# Tuning a minibinder against a bacterial ASCH domain

The target, an ASCH domain-containing protein from Bacteria candidate phyla: MDHVAILNKQWKIIPKLLNRQKTIESRWLKNRSAPWDRVRAGDVVYFKEAGEPVTLRAEVSGVEQYESLTSEKIKEIISLYGGEGKIFLNNPDNLDWFLPKRYCILIFIKNVSEIDPFHIDKLGYGTGAAWMCVGDINAVKKI

The starting design, a 66-residue minibinder: QTEEEALAELDPESRKVAEEAIERVRRKRGEGVKINLELVMESFEASKSQGMPLTAEQLEAALLAN

Here is the predicted structure of the unmutated complex.
């Protein structure tokens, strides 16, 4: 299954993916929303920055999902995975941001490459959706 | 989609941040400048799940870069 993930532009995430400083994409959720239970090893993720076309492709090598998060579990996840070479969080010390989150998804990625840019059609997905489980990327490419 | 319609889709705190950032961009580049609303809306959704609140300064910087 193909996915589109939208990245915060100001954190300069694209270079970190290309140089392997970041190998895990994390999503921290209040509710069970995409990609919870919908992403798995063998899937493909296409990355774009907010307001920009898709420019990267990667393969999912594994997924870990955490529910019923507690402050202790959050600290454990950040300790194990939050650093350079893994998630490379911009805010690992800001526990207040994490405390209302109930779910965490870790998407392990490999084979990150630049691709020819394309725009996507988000019709049928939420206006501000930051992760789209699209099935086939060609269904959402704009001509 | 008009700017007013897009901003109405944001929660009140996010709308306040967006309005401040847009005002700062317009102060620097002129009142007639076209705002990249896709960047605005997608930035707030990305920030909710990826580990940091979006500030007016960060959004302004992103808008000025494009």

The site combined the target's strand residues I6, L7 and E25 to L29 with nearby loops and a helix bearing W97 and F98. It offered aromatic surfaces such as W11 and W97 alongside charged groups such as K48 and K122. The binder met it mainly with helix 3, the following loop and helix 4.

All structures and binding effects described here were computed, not measured. Each step made substitutions in the template, meaning the best design so far.

## Step 1: E38R and K48F

E38R with K48F weakened predicted binding. Both sat in binder helix 3, where E38 had rested against target G51 and the backbone at 48 had hydrogen-bonded to target K101. The variant had no reliable pose, so neither the charge reversal nor the new ring could be singled out.

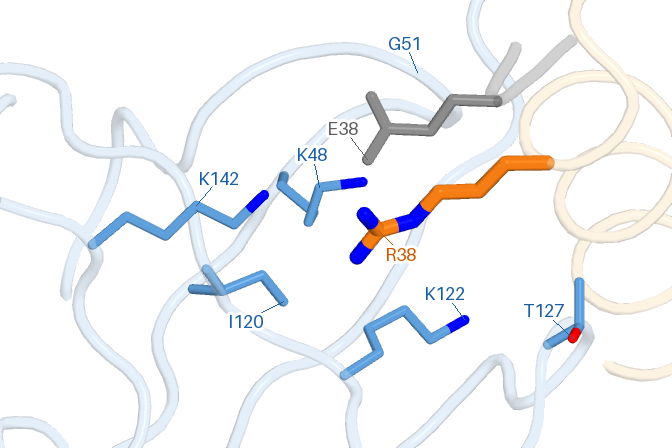
E38R near target K48, G51 and K122, with the old side chain gray, the new one orange and target residues blue. Only one of the repeated predictions is pictured each time, with dashes for its possible hydrogen bonds; some don't hold up in repeat predictions, and the text doesn't count them.

## Step 2: E38D, A46R and N66G

With E38D, A46R and N66G, the binder's modelled hold loosened sharply, and no dependable pose emerged. Binder A46 had lain against target N8, where arginine may have been too large. Shortening binder E38 and removing the N66 side chain, which had hydrogen-bonded to target K9 and E52, could also have contributed.

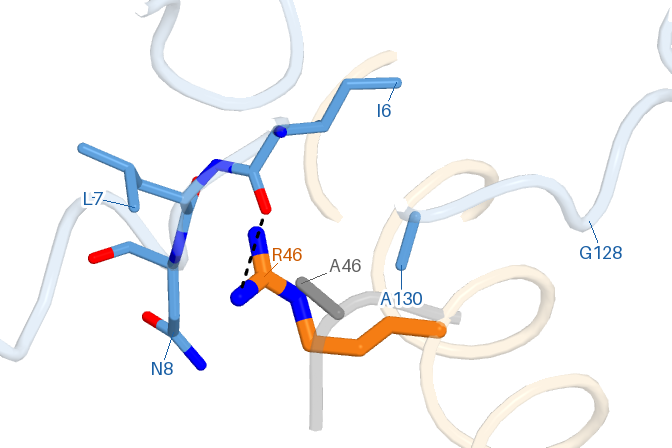
A46R beside target I6, L7 and N8.

## Step 3: E9Q and E45N

E9Q and E45N probably improved binding, by a large predicted margin. In binder helix 1, E9 had only grazed target T127, whereas Q9 packed against it and formed a hydrogen bond. In helix 3, N45 kept the contact with target G128 and added a hydrogen bond to the backbone of target T127. Amides can donate hydrogen bonds where carboxylates normally only accept them, which may have suited this loop.

Binder A46 also moved from target N8 onto I6 and L7, and binder S49 gained a hydrogen bond to target R27, though binder Q50 lost its bond to the target's I6 backbone. This variant became the template.

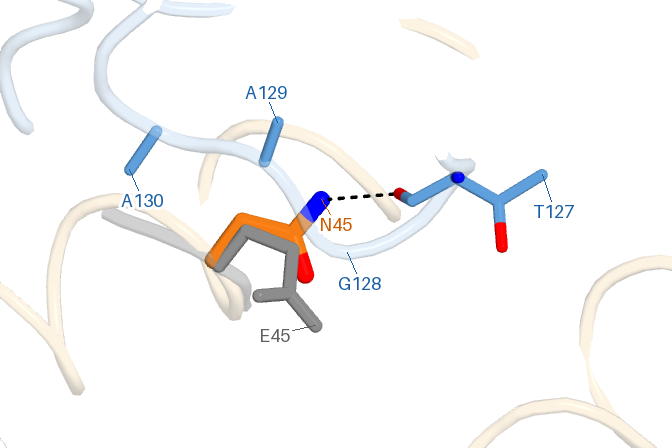
E45N beside target T127, G128 and A130.

## Step 4: S49Y and M52S

According to the prediction, the S49Y and M52S variant bound worse than the template. Binder Y49 kept the backbone pairing with target W28 and reached target L29 and A130, but gave up serine's hydrogen bond to target R27. In the binder's loop, S52 still touched target W11, with less nonpolar surface to offer than methionine. Either loss may have outweighed the new packing.

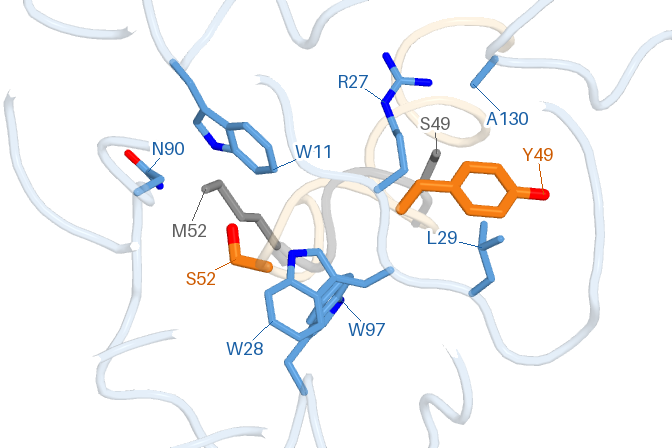
S49Y and M52S among target W11, R27, W28 and L29.

## Step 5: L39I and E42L

For predicted binding, L39I with E42L was very harmful, leaving no trustworthy pose. Binder E42, in helix 3, had formed salt bridges with target K48 and K122, hydrogen-bonded to the target's G51 backbone and packed against its I6 and A50. Leucine could supply only the packing. Isoleucine at 39 also changed the shape of a side chain that had covered target A50 and G51.

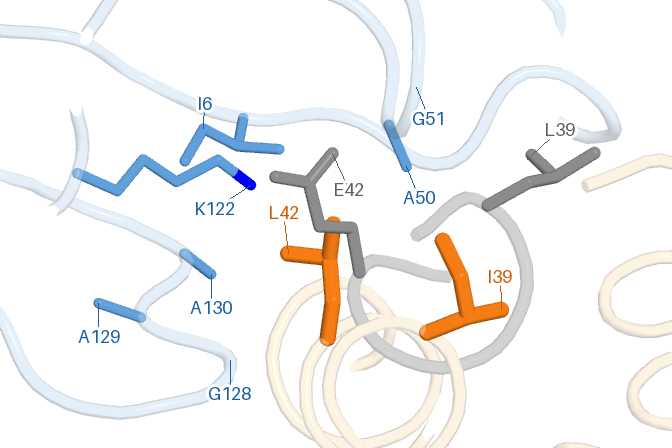
E42L and L39I near target I6, A50, G51 and K122.

## Step 6: Q9Y and G51V

Q9Y and G51V, compared with the template, were predicted to reduce affinity greatly. Binder Y9 stayed against target T127 but lost the hydrogen bond. Binder G51, just past helix 3, had only brushed the target, while valine packed against target L89, N91, W97 and F98. Meanwhile, binder A46 and S49 lost the contacts gained in step 3, suggesting that the added bulk may have unseated the helix.

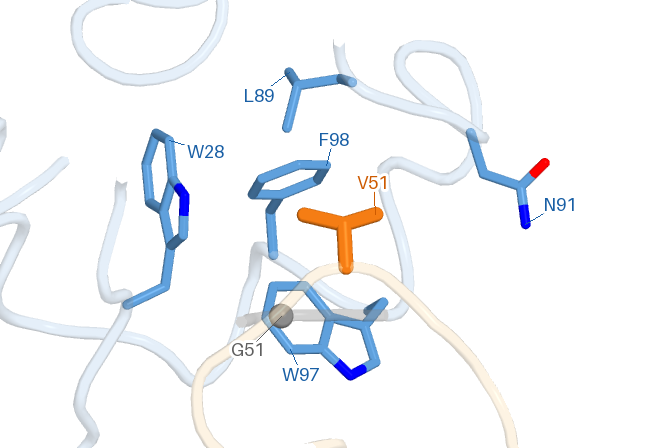
G51V among target L89, N91, W97 and F98.

## Step 7: K48Y and P53E

K48Y with P53E greatly weakened computed binding. Binder Y48 kept its backbone hydrogen bond to target K101 and added packing there. Binder E53 still lay on target W97, although a carboxylate is generally a poorer partner for that ring than proline. Farther away, binder Q9 and N45 lost their hydrogen bonds to target T127, with N45 switching to the target's G128 backbone, and binder E38 left target G51.

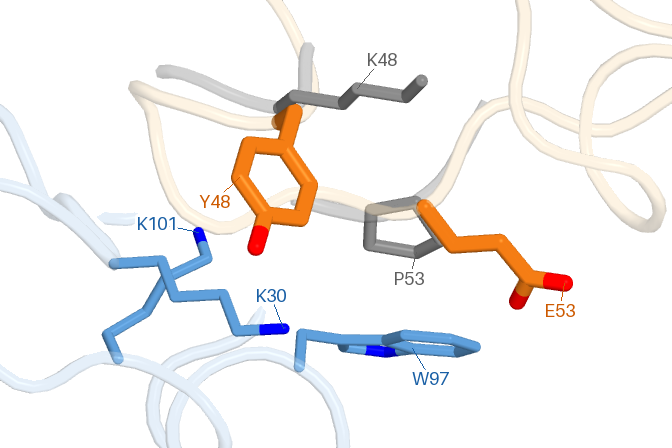
K48Y and P53E with target K30, W97 and K101.

## Step 8: A6F, E42A and G51D

With A6F, E42A and G51D, the predicted hold became much looser, and the binder could not be placed with confidence. Binder A6, in helix 1, had made no steady target contact. The likelier problems were stripping binder E42 of its salt bridges and putting a charge at 51, beside target W28, W97 and F98.

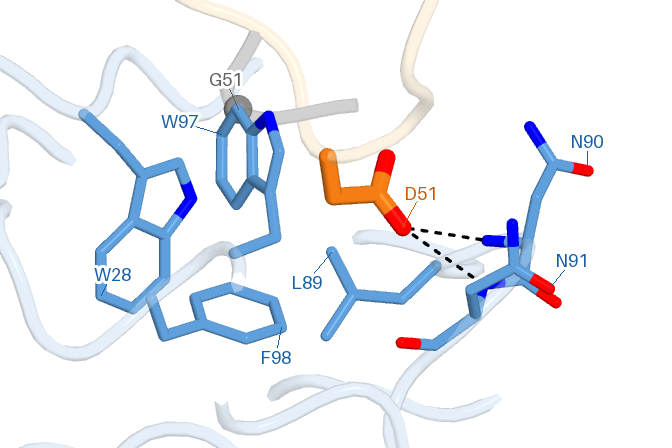
G51D near target W28, W97 and F98.

## Step 9: N45S, Q50W and N66W

N45S, Q50W and N66W probably impaired binding, and the modelled drop was large. Binder Q50, at the end of helix 3, had hydrogen-bonded to target E25 and the target's N8 backbone. Tryptophan kept the E25 bond but lost the other, and packed on target W11 and I13 in place of L7 and R27.

Binder S45 moved its hydrogen bond from the backbone of target T127 to that of G128, and binder W66 lost the bond to target K9. Binder S49 also let go of target R27. The new packing apparently did not repay the disturbed polar network.

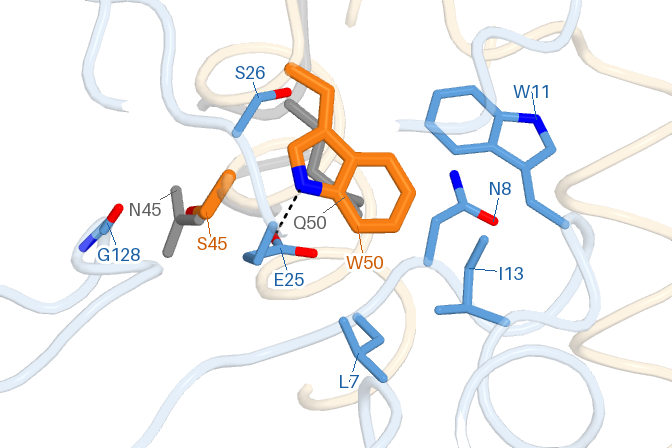
Q50W and N45S with target N8, W11, I13, E25 and G128.

## Step 10: G51H and N66R

The G51H and N66R variant was predicted to bind far worse than the template. Binder H51 packed against target L89, N90, W97 and F98 and hydrogen-bonded to the target backbone at N90 and N91. Yet binder A46 left target I6 and L7, as in step 6, and binder L39 left target A50. A side chain at 51 again seemed to cost contacts along helix 3, though R66 also gave up the hydrogen bond to target K9.

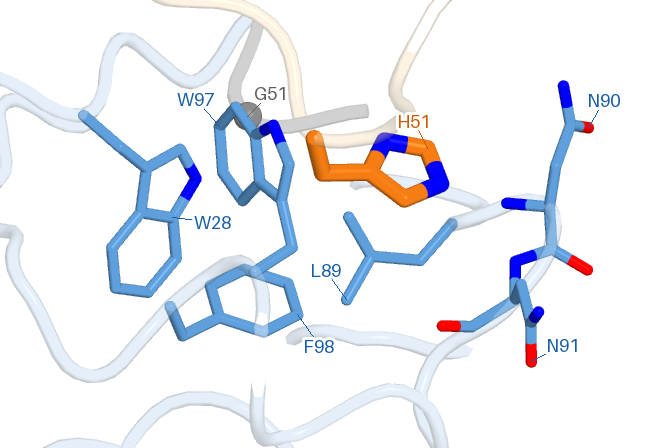
G51H among target L89, N90, N91, W97 and F98.

## Step 11: Q50L and A62S

Q50L with A62S was very harmful to computed binding. Binder L50 packed on target W11 but could not reproduce glutamine's hydrogen bonds to target N8 and E25, plausibly the main cost. In binder helix 4, S62 formed a hydrogen bond to target Q10, which alanine had only skimmed.

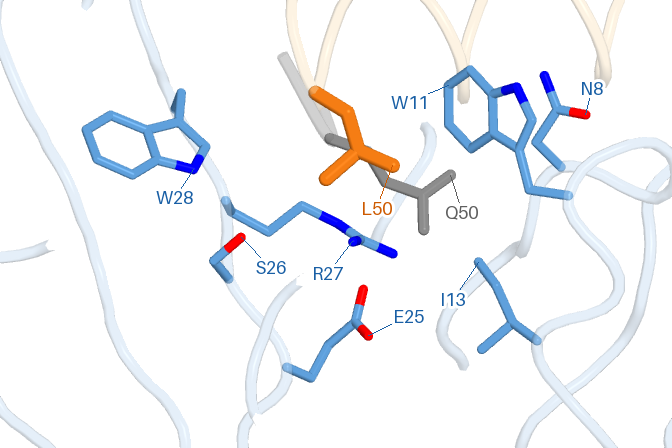
Q50L near target N8, W11, E25 and R27.

## Step 12: E13A, M52I and A62S

E13A, M52I and A62S, compared with the template, were predicted to enhance affinity. Binder position 13, in helix 2, had no steady target contact before or after. Binder I52 kept methionine's packing on target W11, and its branched side chain may have firmed up the loop, where binder P53 now reached target W11 too. Binder S62 again hydrogen-bonded to target Q10, which pointed to Q50L as the liability in step 11. All three substitutions entered the template.

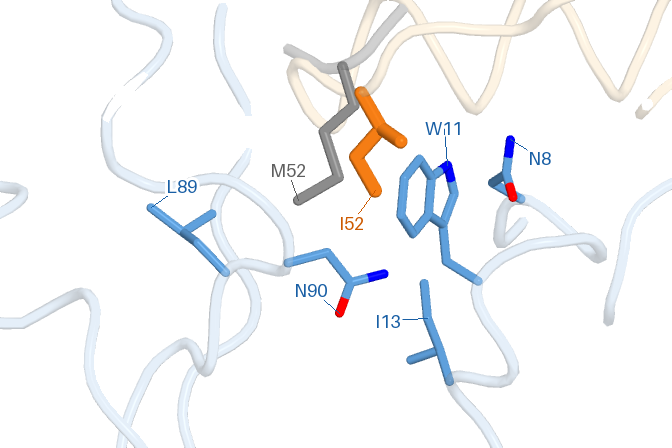
M52I beside target N8, W11 and L89.

## Step 13: Q9I and L54R

Q9I with L54R sharply weakened modelled binding, and the pose became uncertain. Isoleucine could not make binder Q9's hydrogen bond to target T127. Binder L54 had only lightly touched target N8 and Q10 from the loop, so its contacts said little about what arginine did there.

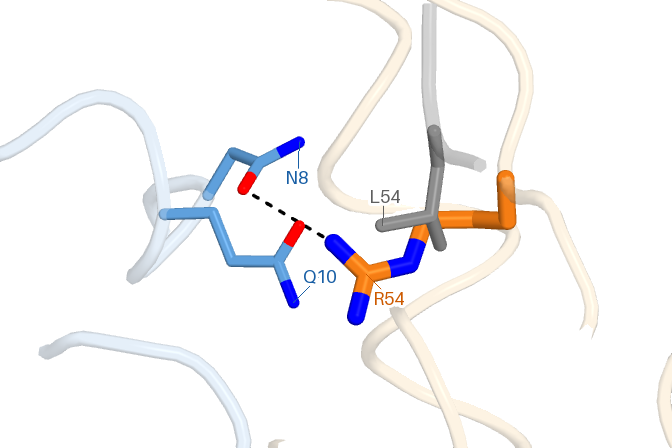
L54R near target N8 and Q10.

## Step 14: P53F and A61M

With P53F and A61M, the predicted hold tightened. Binder P53 had packed on target W11 and W97. F53 packed on target N91 and W97, and its backbone hydrogen-bonded to target N90. An aromatic ring suits a tryptophan neighbour, and replacing proline also frees a backbone NH.

Binder M61, in helix 4, made no steady target contact, so F53 was the likelier contributor. Binder S43 also gained a hydrogen bond to target Q10, and binder K48 settled against target W97. Both substitutions were carried forward.

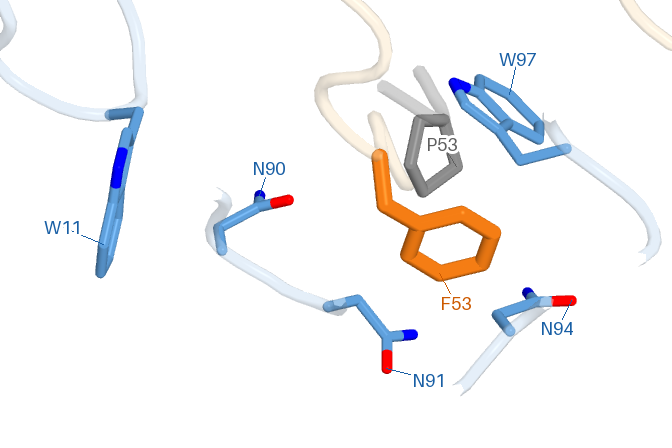
P53F among target W11, N90, N91 and W97.

## Step 15: E42N and S47Q

E42N and S47Q probably impaired binding, with a steep predicted loss. Neutral N42 kept none of the binder glutamate's contacts, including the salt bridges to target K48 and K122. Binder Q47 traded serine's hydrogen bond to target N8 for packing on target W11. The pose shifted, and binder E38, L39 and N45 lost their packing, as might happen if helix 3 had lost an anchor.

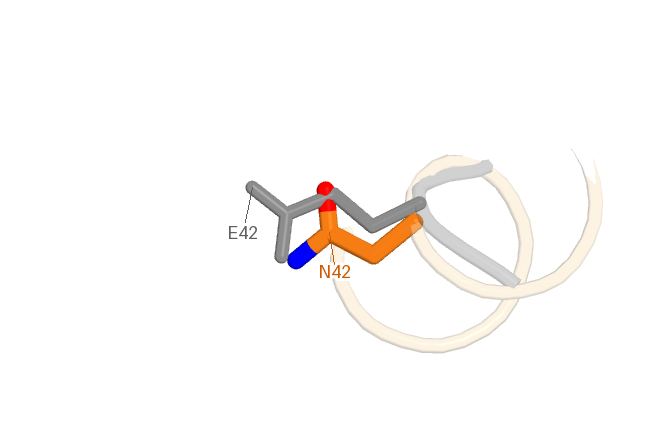
E42N with the old binder laid onto the new pose, and no target residue close enough to be drawn.

## Step 16: F53N and L54A

According to the prediction, the F53N and L54A variant bound far worse than the template, with no credible pose. Binder F53 had covered target N91 and W97, and binder L54 had by now settled on target Q10. Shrinking both probably removed much of the loop's nonpolar contact surface.

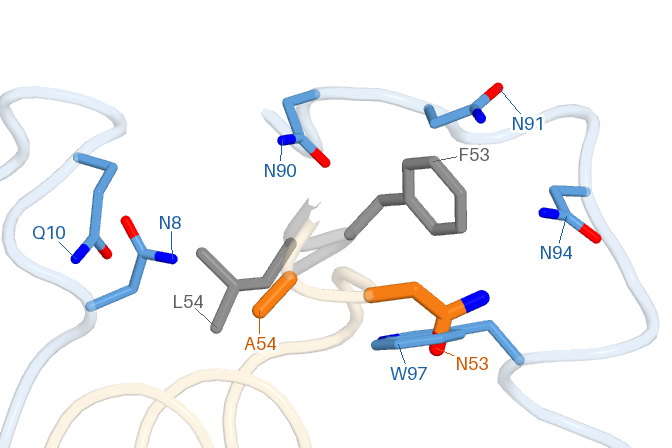
F53N and L54A laid onto the earlier design's pose, near target Q10, N91 and W97.

## Step 17: E42D, I52V and F53L

For predicted binding, E42D, I52V and F53L together were very harmful, and no firm pose was found. Aspartate kept the charge at binder position 42 but may have been too short to bridge target K48 and K122. Valine trimmed binder I52, which had packed on target N8, W11 and L89, and leucine removed the ring facing target W97. Each change was conservative, and their costs could not be separated.

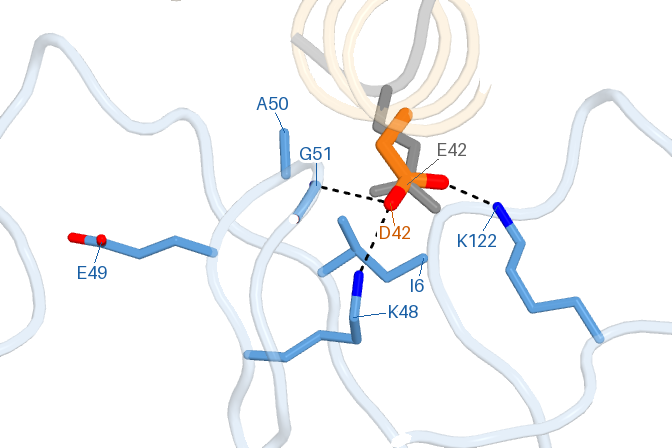
E42D near target K48, G51 and K122.

## Step 18: L39I and S62W

L39I and S62W, compared with the template, were predicted to reduce affinity greatly, again without a reliable pose. Binder L39 had packed on target K9 and A50, and binder S62 had hydrogen-bonded to target Q10. Tryptophan may have crowded that spot, but L39I had also featured in the loss at step 5 and remained a suspect.

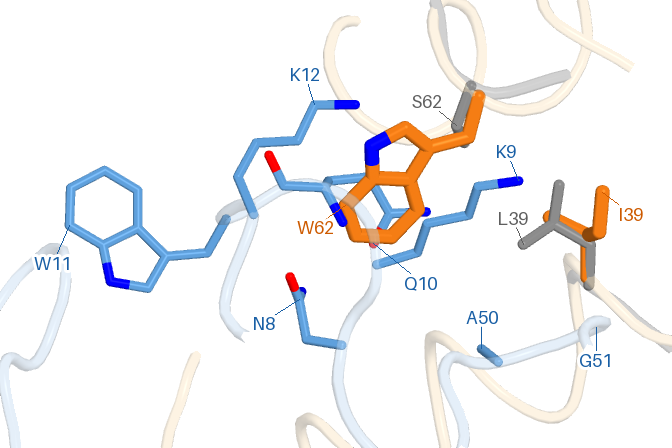
S62W and L39I laid onto the earlier design's pose, near target K9, Q10 and A50.

## What this target wants from a binder

The best design came from step 14 and carried E9Q, E13A, E45N, M52I, P53F, A61M and A62S. It had a confidently modelled interface and was predicted to bind far better than the start.

Its sequence: QTEEEALAQLDPASRKVAEEAIERVRRKRGEGVKINLELVMESFNASKSQGIFLTAEQLEMSLLAN

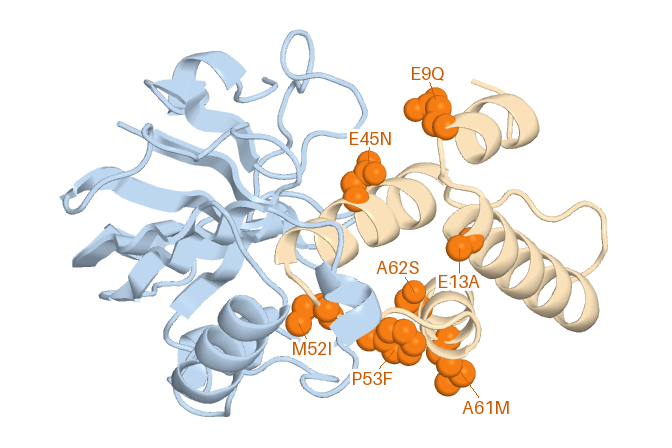
The whole final complex, with the target pale blue, the binder pale orange and side chains that differ from the start as orange spheres.

Because substitutions always came in groups, preferences at single positions were inferences. Along binder helix 3, the predictions favored glutamate at 42 to span target K48 and K122, and glutamine at 50 to bond with target E25 and the N8 backbone. They favored small residues between them: alanine at 46 against target I6 and L7, and serines at 47 and 49 for target N8 and R27. Neutral amides at binder 9 and 45 suited the target's T127–G128 loop, although their hydrogen bonds to it were not steady features of the final model.

In the binder's loop, the predictions favored glycine at 51, isoleucine at 52 against target W11 and L89, and phenylalanine at 53 against target W97. Binder L39 against target A50, and L54 and S62 against target Q10, rounded out the interface.

The changes to avoid, by these predictions, were replacing binder E42 or Q50, adding a side chain at 51, putting aromatics at 48 or 49, and shrinking the nonpolar residues at 52 to 54. Extra local contacts were a poor bargain when helix 3 lost its own.